# Reshaping a helical minibinder against YwpF

The binder covers a patch of strands on the bacterial protein YwpF, along with the loops at its edges and the start of the chain. Leucines and valines fill the middle of the patch, with polar and charged side chains around them.

Target sequence: MKTFKLCTLRILMDESGRDTTIPLTIKDGLTVSTDQTAQWVAEIVVLENDQPIIDELFTKNLRALIEITISRPDNDPAAMIVTPLESTRLSEGVSYLFKGKMVMMKNDLSESILREVVEDHFTGEALIQEYKDRRSKRGAHITSIAKETFKQYLHENPSVS

Starting binder, 63 residues: DEKKEKLIKAIKEIYEAIKDLIEEINEAAKEGDFNPEFFESAFRKIKILLVLLEIPIEELLKN

Folding the sequences together gives this model.
Amino acid sequence: MKTFKLCTLRILMDESGRDTTIPLTIKDGLTVSTDQTAQWVAEIVVLENDQPIIDELFTKNLRALIEITISRPDNDPAAMIVTPLESTRLSEGVSYLFKGKMVMMKNDLSESILREVVEDHFTGEALIQEYKDRRSKRGAHITSIAKETFKQYLHENPSVS
Amino acid sequence: DEKKEKLIKAIKEIYEAIKDLIEEINEAAKEGDFNPEFFESAFRKIKILLVLLEIPIEELLKN
């Protein structure tokens, strides 16, 4: 079981069709997983009054693609597909509890690029050079992969509403 | 099989974390320290751990 501080969170996309990056200011955040499953549980605490989008996700039970940083706020971000579970009013703010799957962790992008390069039939030194080239274009590629993964996830797991 | 052993290990790890948290609550109660923020935080952590515990249990029951 691994526990990490959830430092920052941005909403990239949700299943209502919103595709505008929306940063959240969080007071506190925690994410937890086990080594044996690909599932994560996370909680954020948000102070009231200026961040209604997170409440909308939970009220309407909308799945979302989020971008988070863990352990330190200046770490490389990761993407997670999330399902809202519960919101709870606290003495200070609101707790938002969700579960999800990491789309990209620190090492998962490297694995994804390697899989693509192999599937595109690169071998030997050509594989190494193509991998390095794709990794250097990481920024926009990471976001694009995460969004396509989320769209595919929604297609394979239609809402039961 | 190996998958079942991993799921049982995950369940035991989560159980031990819940047990440790309950012991912290019990120690605070013995000292008469009823700080509302402490108990609120402890109950939030218990809820997280219970949700996390459901994942390997459900997976184990499928098999």

In the starting model, the binder's second helix lies across target V32, V41 and L85 and reaches the acidic D28, E43 and E86. Its first helix runs past target M1, T34 and Q36. All structures and binding calls here come from prediction, not measurement. Each design is built on the best one so far, called the reference, and compared with it. Swap positions always refer to the binder.

## E to L at position 13, I to P at position 14, E to W at position 40

Here is the call for these swaps: predicted binding is sharply down. The design has no reliable placement on the target. In the reference, binder E13 hydrogen-bonds to the backbone of target M1, binder I14 rests on target T34, and binder E40 hydrogen-bonds to target S91. The new side chains cannot accept those bonds, and proline probably disturbs the first helix.

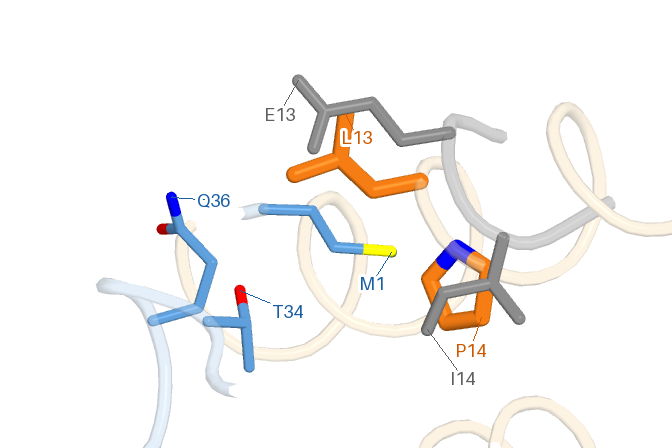
Close-up of E to L at position 13 and I to P at position 14 near target M1, T34 and Q36, with old side chains gray, new ones orange and target residues blue. Throughout, dashed lines are the polar contacts of just the one model drawn; the text counts only contacts that most of the models share.

## E to A at position 13, K to R at position 47, L to Q at position 49

Our model suggests that this combination severely hinders recognition of the target, leaving the pose uncertain. Binder K47 normally forms a salt bridge with target E86 and a hydrogen bond with T88; arginine keeps the charge but changes the geometry. The other swaps remove a hydrogen-bonding group and a hydrophobic partner from target M1. Any of these could contribute.

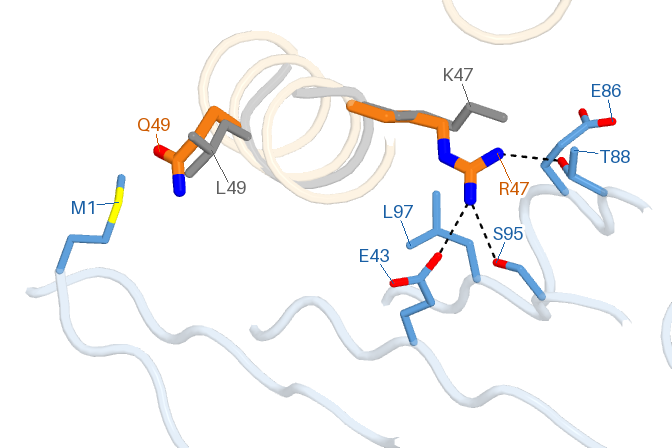
K to R at position 47 and L to Q at position 49, with target M1, E86, T88 and L97.

## E to P at position 40, L to E at position 52, I to T at position 55

With these swaps, predicted affinity falls steeply, and no dependable pose emerges. Binder L52 nestles among target M1, V32, S33, T34 and V41, where a charge would probably be costly to bury. Threonine offers target T37 and Q39 less surface than binder I55 does, and proline cannot reproduce the side-chain bonding of binder E40.

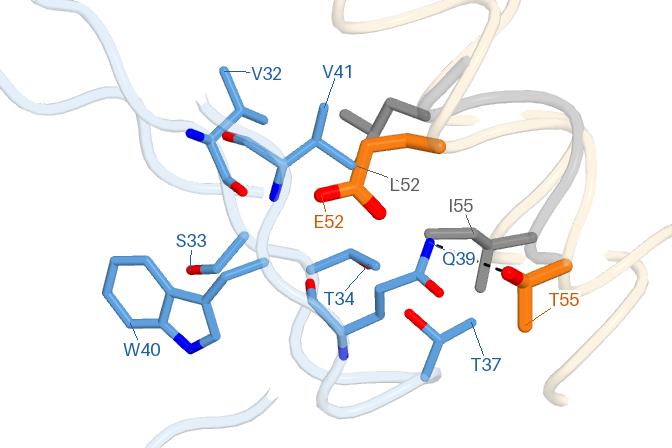
L to E at position 52 and I to T at position 55, with target V32, T37, Q39 and V41.

## I to T at position 14, S to K at position 41

Here is the call for this pair: predicted binding is essentially flat. Binder position 14 trades target T34 for M1, while neither residue at position 41 finds a steady partner. Binder K9 picks up target Q36 as binder L52 loses target M1 and S33. These shifts may cancel out, and the reference is unchanged.

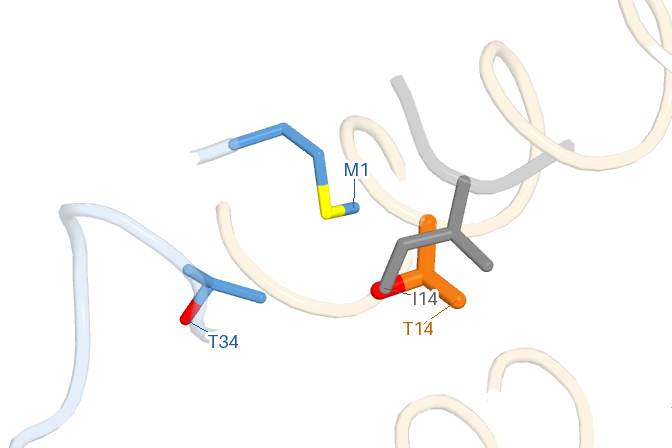
I to T at position 14, with target M1 and T34.

## A to N at position 10, R to N at position 44, I to H at position 55

Our model suggests that this set hinders recognition of the target. The pose is too uncertain to read new contacts from. Binder R44 ordinarily bridges to target D28 and E43, which a short, neutral asparagine cannot do. The other swaps put polar groups where binder A10 meets target T34 and Q36 and binder I55 meets target T37 and Q39.

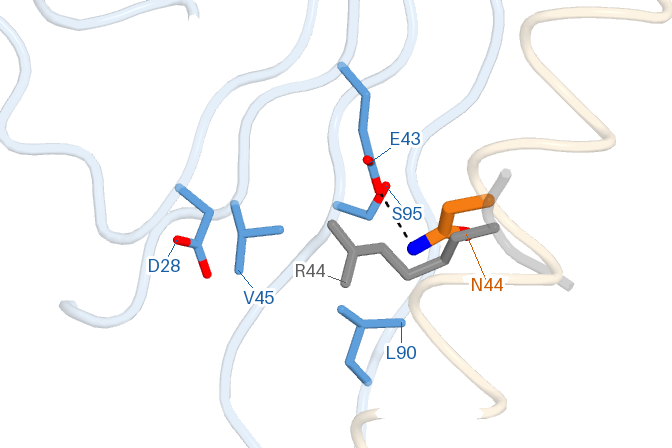
R to N at position 44, with target D28, E43, V45 and L90.

## E to A at position 13, A to E at position 17

With this pair, computed affinity falls. Binder A13 loses the hydrogen bond to the backbone of target M1. Binder E17 touches M1, as alanine did, without restoring that bond, and binder A10 loses target Q36. A glutamate one helical turn along appears to be no substitute for E13.

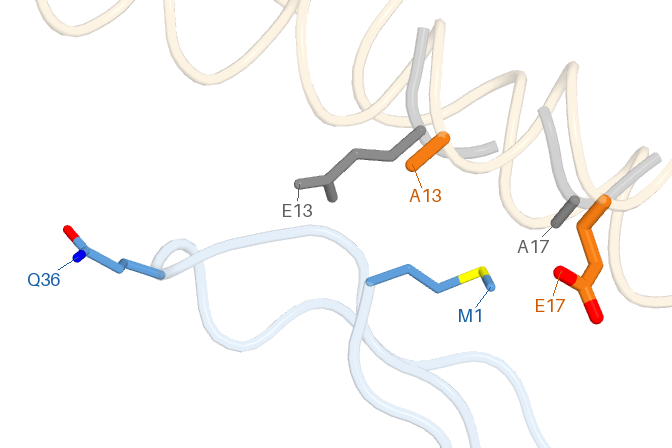
E to A at position 13 and A to E at position 17, with target M1 and Q36.

## E to A at position 13, R to S at position 44

Here is the call for these two swaps: predicted binding is far down, with no trustworthy pose. Alanine again forfeits the bond to target M1, and serine lacks the reach and charge to pair with target D28 and E43. The drop exceeds that of the previous design, which shares A13, suggesting that binder R44 matters.

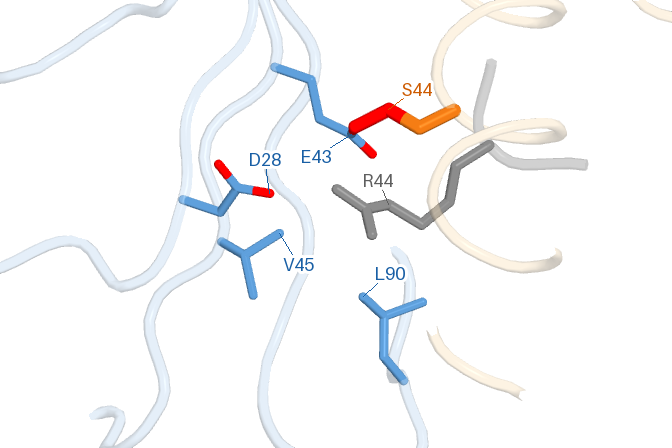
R to S at position 44, with target D28, E43, V45 and L90.

## L to P at position 7, E to Y at position 40, I to A at position 55

Our model suggests that these changes hinder recognition of the target. Binder Y40 holds none of the glutamate's contacts with target L90 and S91. Binder A55 keeps target Q39 but loses T37, and binder P7 gives up a faint touch on that same threonine. Binder K47 also loses its hydrogen bond to target T88, so the loosening seems to spread beyond the swapped sites.

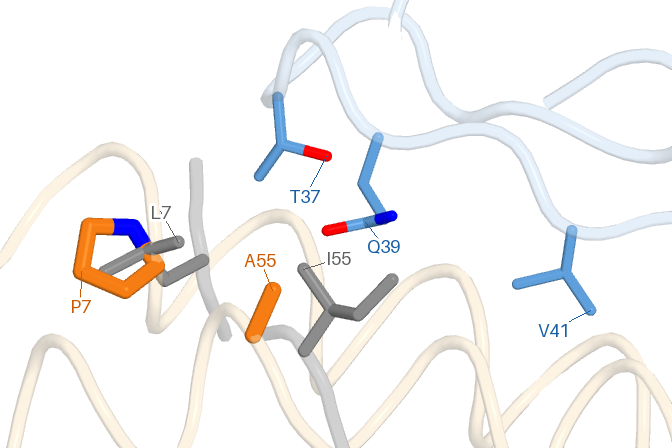
I to A at position 55 and L to P at position 7, with target T37, Q39 and V41.

## K to F at position 47, V to F at position 51, L to I at position 52

With this trio, predicted affinity drops heavily, and the binder cannot be placed reliably. Phenylalanine at 47 cannot form the salt bridge to target E86. A second ring may crowd target V41 and L85, where binder V51 sits, while isoleucine branches closer to the backbone than binder L52. Being hydrophobic is apparently not enough here.

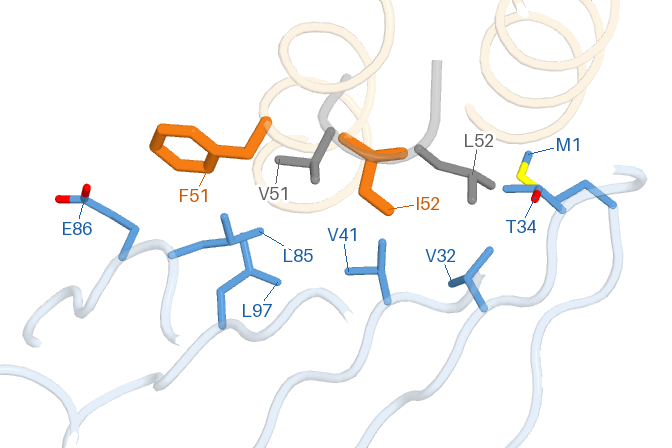
L to I at position 52 and V to F at position 51, with target V32, V41, L85 and E86.

## E to G at position 13, E to R at position 40, I to V at position 55

Here is the call for this set: computed binding is sharply down, and the pose is unresolved. The binder loses the glutamates that hydrogen-bond to target M1 and S91. Glycine also tends to weaken helices, and valine shortens the side chain facing target T37 and Q39. The separate costs are unknown.

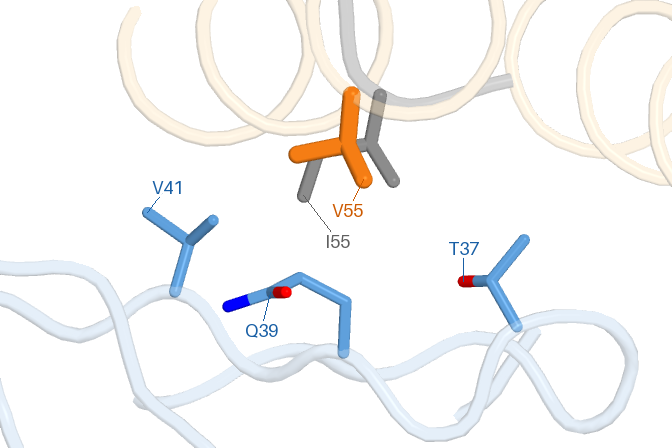
I to V at position 55, with target T37, Q39 and V41.

## K to R at position 9, A to G at position 17, L to K at position 52

Our model suggests that these swaps greatly hinder recognition of the target, with no convincing pose. Binder K9 only grazes target Q36, and binder A17 has a small contact with target M1. The likelier culprit is lysine replacing binder L52 beside target V32 and V41. Charges of both signs at 52 now accompany large predicted losses, though neither comes alone.

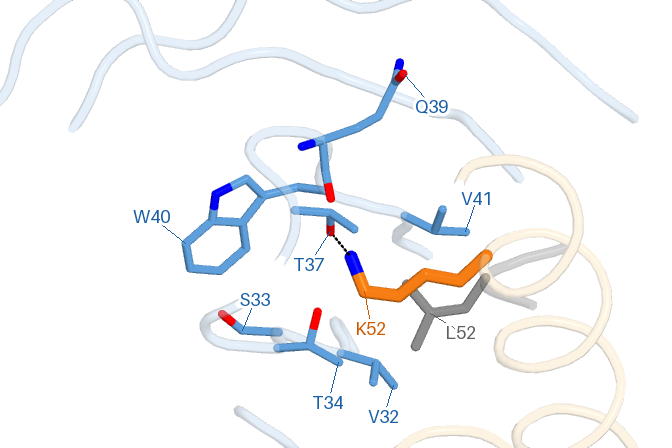
L to K at position 52, with target V32, S33, T34 and V41.

## K to A at position 30, I to A at position 48, P to T at position 56

With these changes, predicted affinity rises. Binder I48 presses against target V32, V41 and E43, whereas A48 only skims L30, V32, V41 and L97. Its neighbours gain contacts: binder R44 with target V45, binder L49 with target V32, and binder I55 with target K99. Binder A17 and L52 lose target M1.

The smaller residue may let the second helix settle differently against the strands. Replacing proline may also help that helix, and binder T56 now brushes target T34 and T37. Position 30 stays off the interface. No swap can take sole credit, and all three enter the new reference.

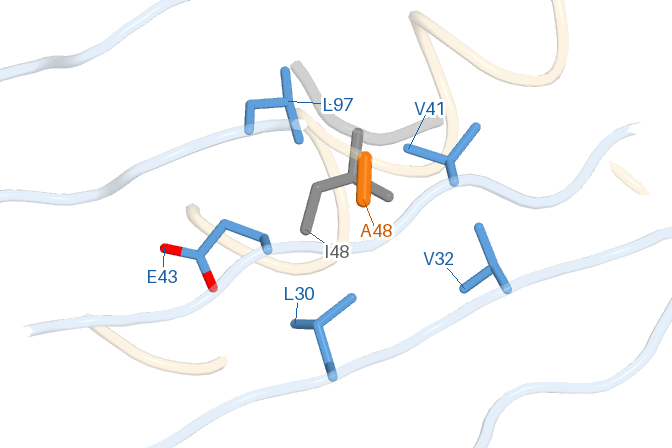
I to A at position 48, with target L30, V32, V41, E43 and L97.

## A to V at position 10, E to V at position 13, V to F at position 51

Here is the call for this combination: predicted binding is steeply down. Binder V10 retains target T34 and Q36, but binder V13 replaces the hydrogen bond to target M1 with a glancing touch. Binder F51 spreads from target V41 to L85, E86 and L97. Broader contact need not mean better fit, and the ring may be too bulky.

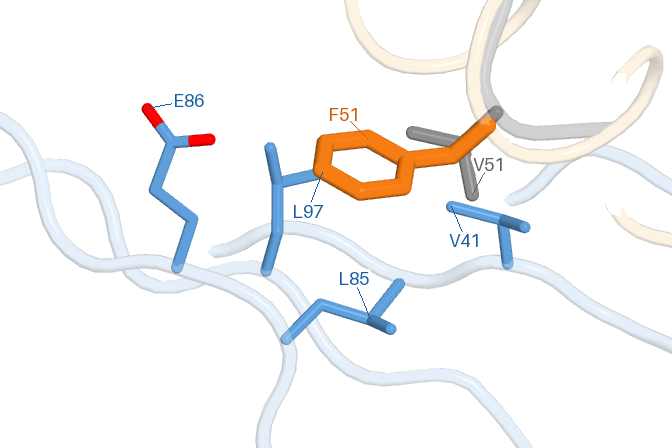
V to F at position 51, with target V41, L85, E86 and L97.

## D to S at position 1, A to S at position 10

Our model suggests that this pair enhances recognition of the target. Where binder A10 simply rests on target T34 and Q36, S10 hydrogen-bonds to T34. Binder K3 gains a bond to the backbone of target Q36, and binder I14 meets target M1. A small hydroxyl plausibly suits this polar loop, although position 1, without any steady contact, could act indirectly. Both swaps join the reference.

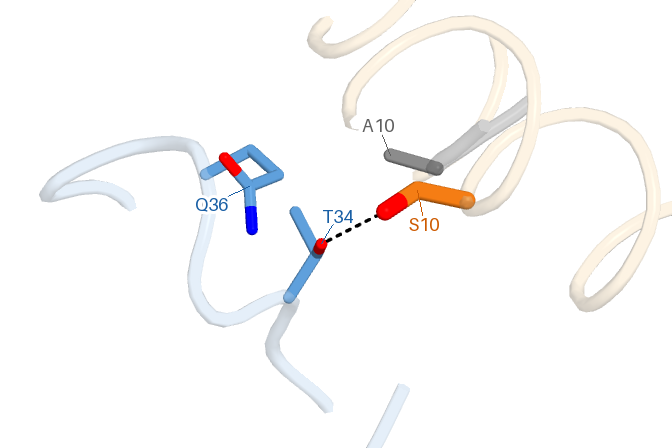
A to S at position 10, with target T34 and Q36.

## I to L at position 11, I to T at position 14

With these swaps, modelled affinity falls. Binder T14 only brushes target M1 and T34, where I14 sits firmly on M1. Binder S10 gains target Q36, but binder K3 and L7 lose it, and binder E59 loses target T37. Threonine at 14 appears in an earlier neutral design, so the changed background or position 11, which has no steady target contact, may be responsible.

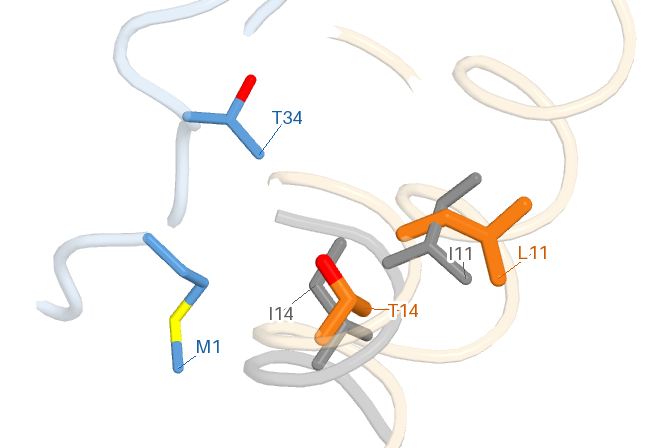
I to T at position 14 and I to L at position 11, with target M1 and T34.

## L to V at position 7, R to F at position 44, V to A at position 51

Here is the call for these changes: predicted binding is far down. Binder F44 lies along target D28, G29, L30, E43 and V45 but cannot make arginine's salt bridges. Binder K47 picks up target E43, apparently without compensating. Binder V7 lets go of target Q36, and binder A51 trades target L85 for L97. Lost charge pairing is a plausible contributor.

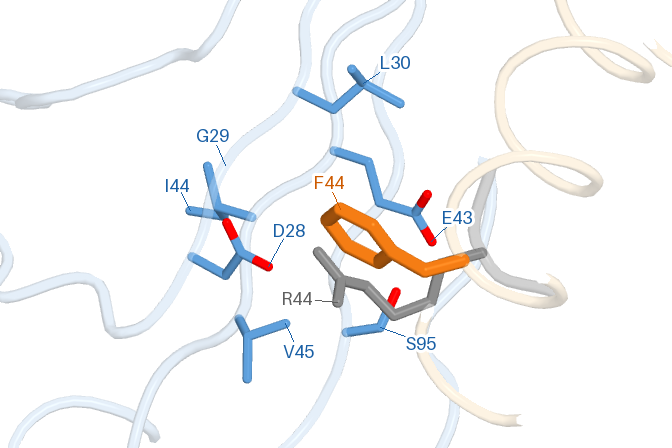
R to F at position 44, with target D28, L30, E43 and V45.

## K to A at position 6, I to L at position 11, I to T at position 14

Our model suggests that this trio hinders recognition of the target. Binder A6 still touches target Q36, as lysine does. Binder T14 again meets target M1 only lightly, and binder K3 again loses its bond to target Q36. The swaps at 11 and 14 already lower predicted binding together, so there is no clear added effect from position 6.

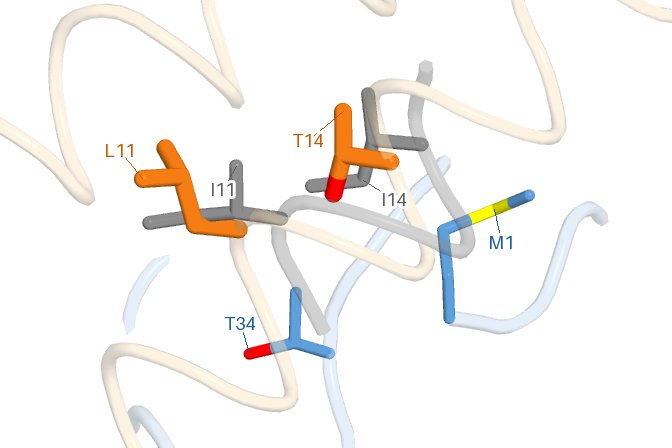
I to T at position 14 and I to L at position 11, beside target M1 and T34.

## R to K at position 44, L to W at position 49, E to N at position 59

With this set, computed affinity falls. Binder K44 keeps the salt bridge to target D28 but loses the one to E43, perhaps because lysine lacks arginine's broad, forked tip. Binder W49 keeps target M1 and adds V32 and a hydrogen bond to T3. Those gains come alongside a weaker touch from binder N59 on target T37 and the loss of binder K3's bond to target Q36.

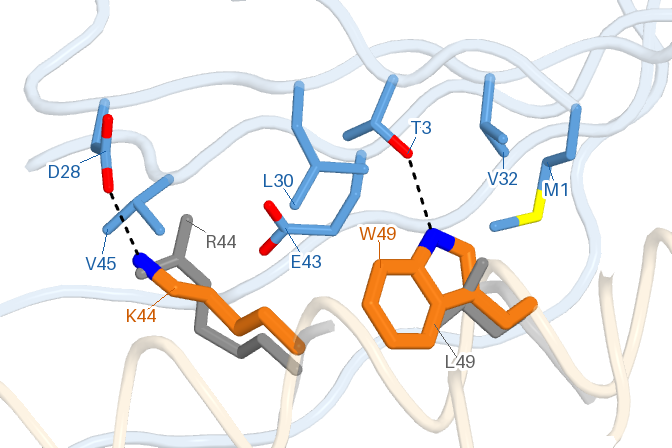
R to K at position 44 and L to W at position 49, with target M1, T3, D28 and E43.

## E to N at position 2, P to I at position 36, S to K at position 41

Here is the call for these swaps: predicted binding is up. None of the old residues has a steady target contact. Binder K41 now forms a salt bridge with target D28, binder I36 grazes target S91, and position 2 remains uninvolved. Lysine at 41 finds no partner in its earlier appearance, so its contribution may depend on the surrounding changes. All three swaps are kept.

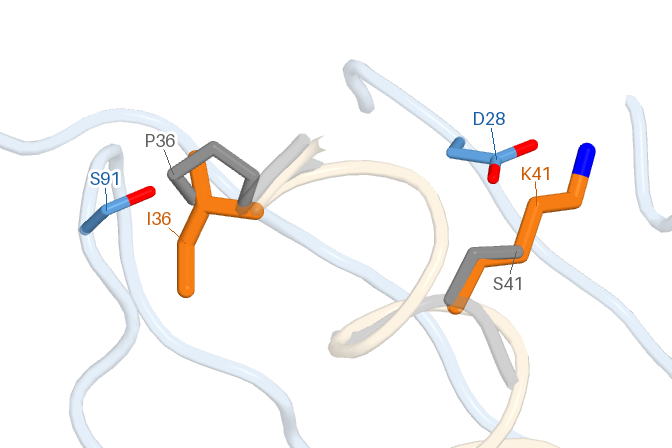
S to K at position 41 and P to I at position 36, with target D28 and S91.

## What YwpF wants from a binder

This last reference is the best design overall, with a confidently modelled interface and much stronger predicted binding than the start. It carries binder S1, N2, S10, A30, I36, K41, A48 and T56.

Final binder: SNKKEKLIKSIKEIYEAIKDLIEEINEAAAEGDFNIEFFEKAFRKIKALLVLLEITIEELLKN

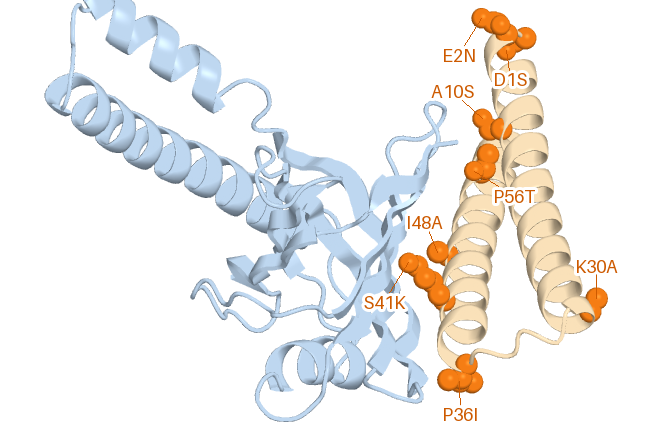
The final complex, with the target pale blue, the binder pale orange and side chains that differ from the start as orange spheres.

The predictions favor moderately sized hydrophobic residues along the second helix. Binder L49, V51 and L52 together cover target M1, V32, V41 and L85, with a small alanine at 48 beside them, while binder I55 meets target T37, Q39 and K99.

Around that core, they favor positive charges facing the target's acids: binder R44 to target D28 and E43, binder K41 to target D28, and binder K47 to target E86. At the edges, they favor hydrogen bonds from binder E13 to the backbone of target M1, binder E40 to target S91, and binder S10 to target T34. Binder I14 adds nonpolar contact with target M1. Binder E37 remains close to the like-charged target E92, an untested site.

The predictions argue against charge at binder position 52, a ring at 51, prolines within the helices, and replacing E13, E40, R44 or K47. Because every design combines swaps, these preferences are inferences from patterns, and whether any design really binds is unknown.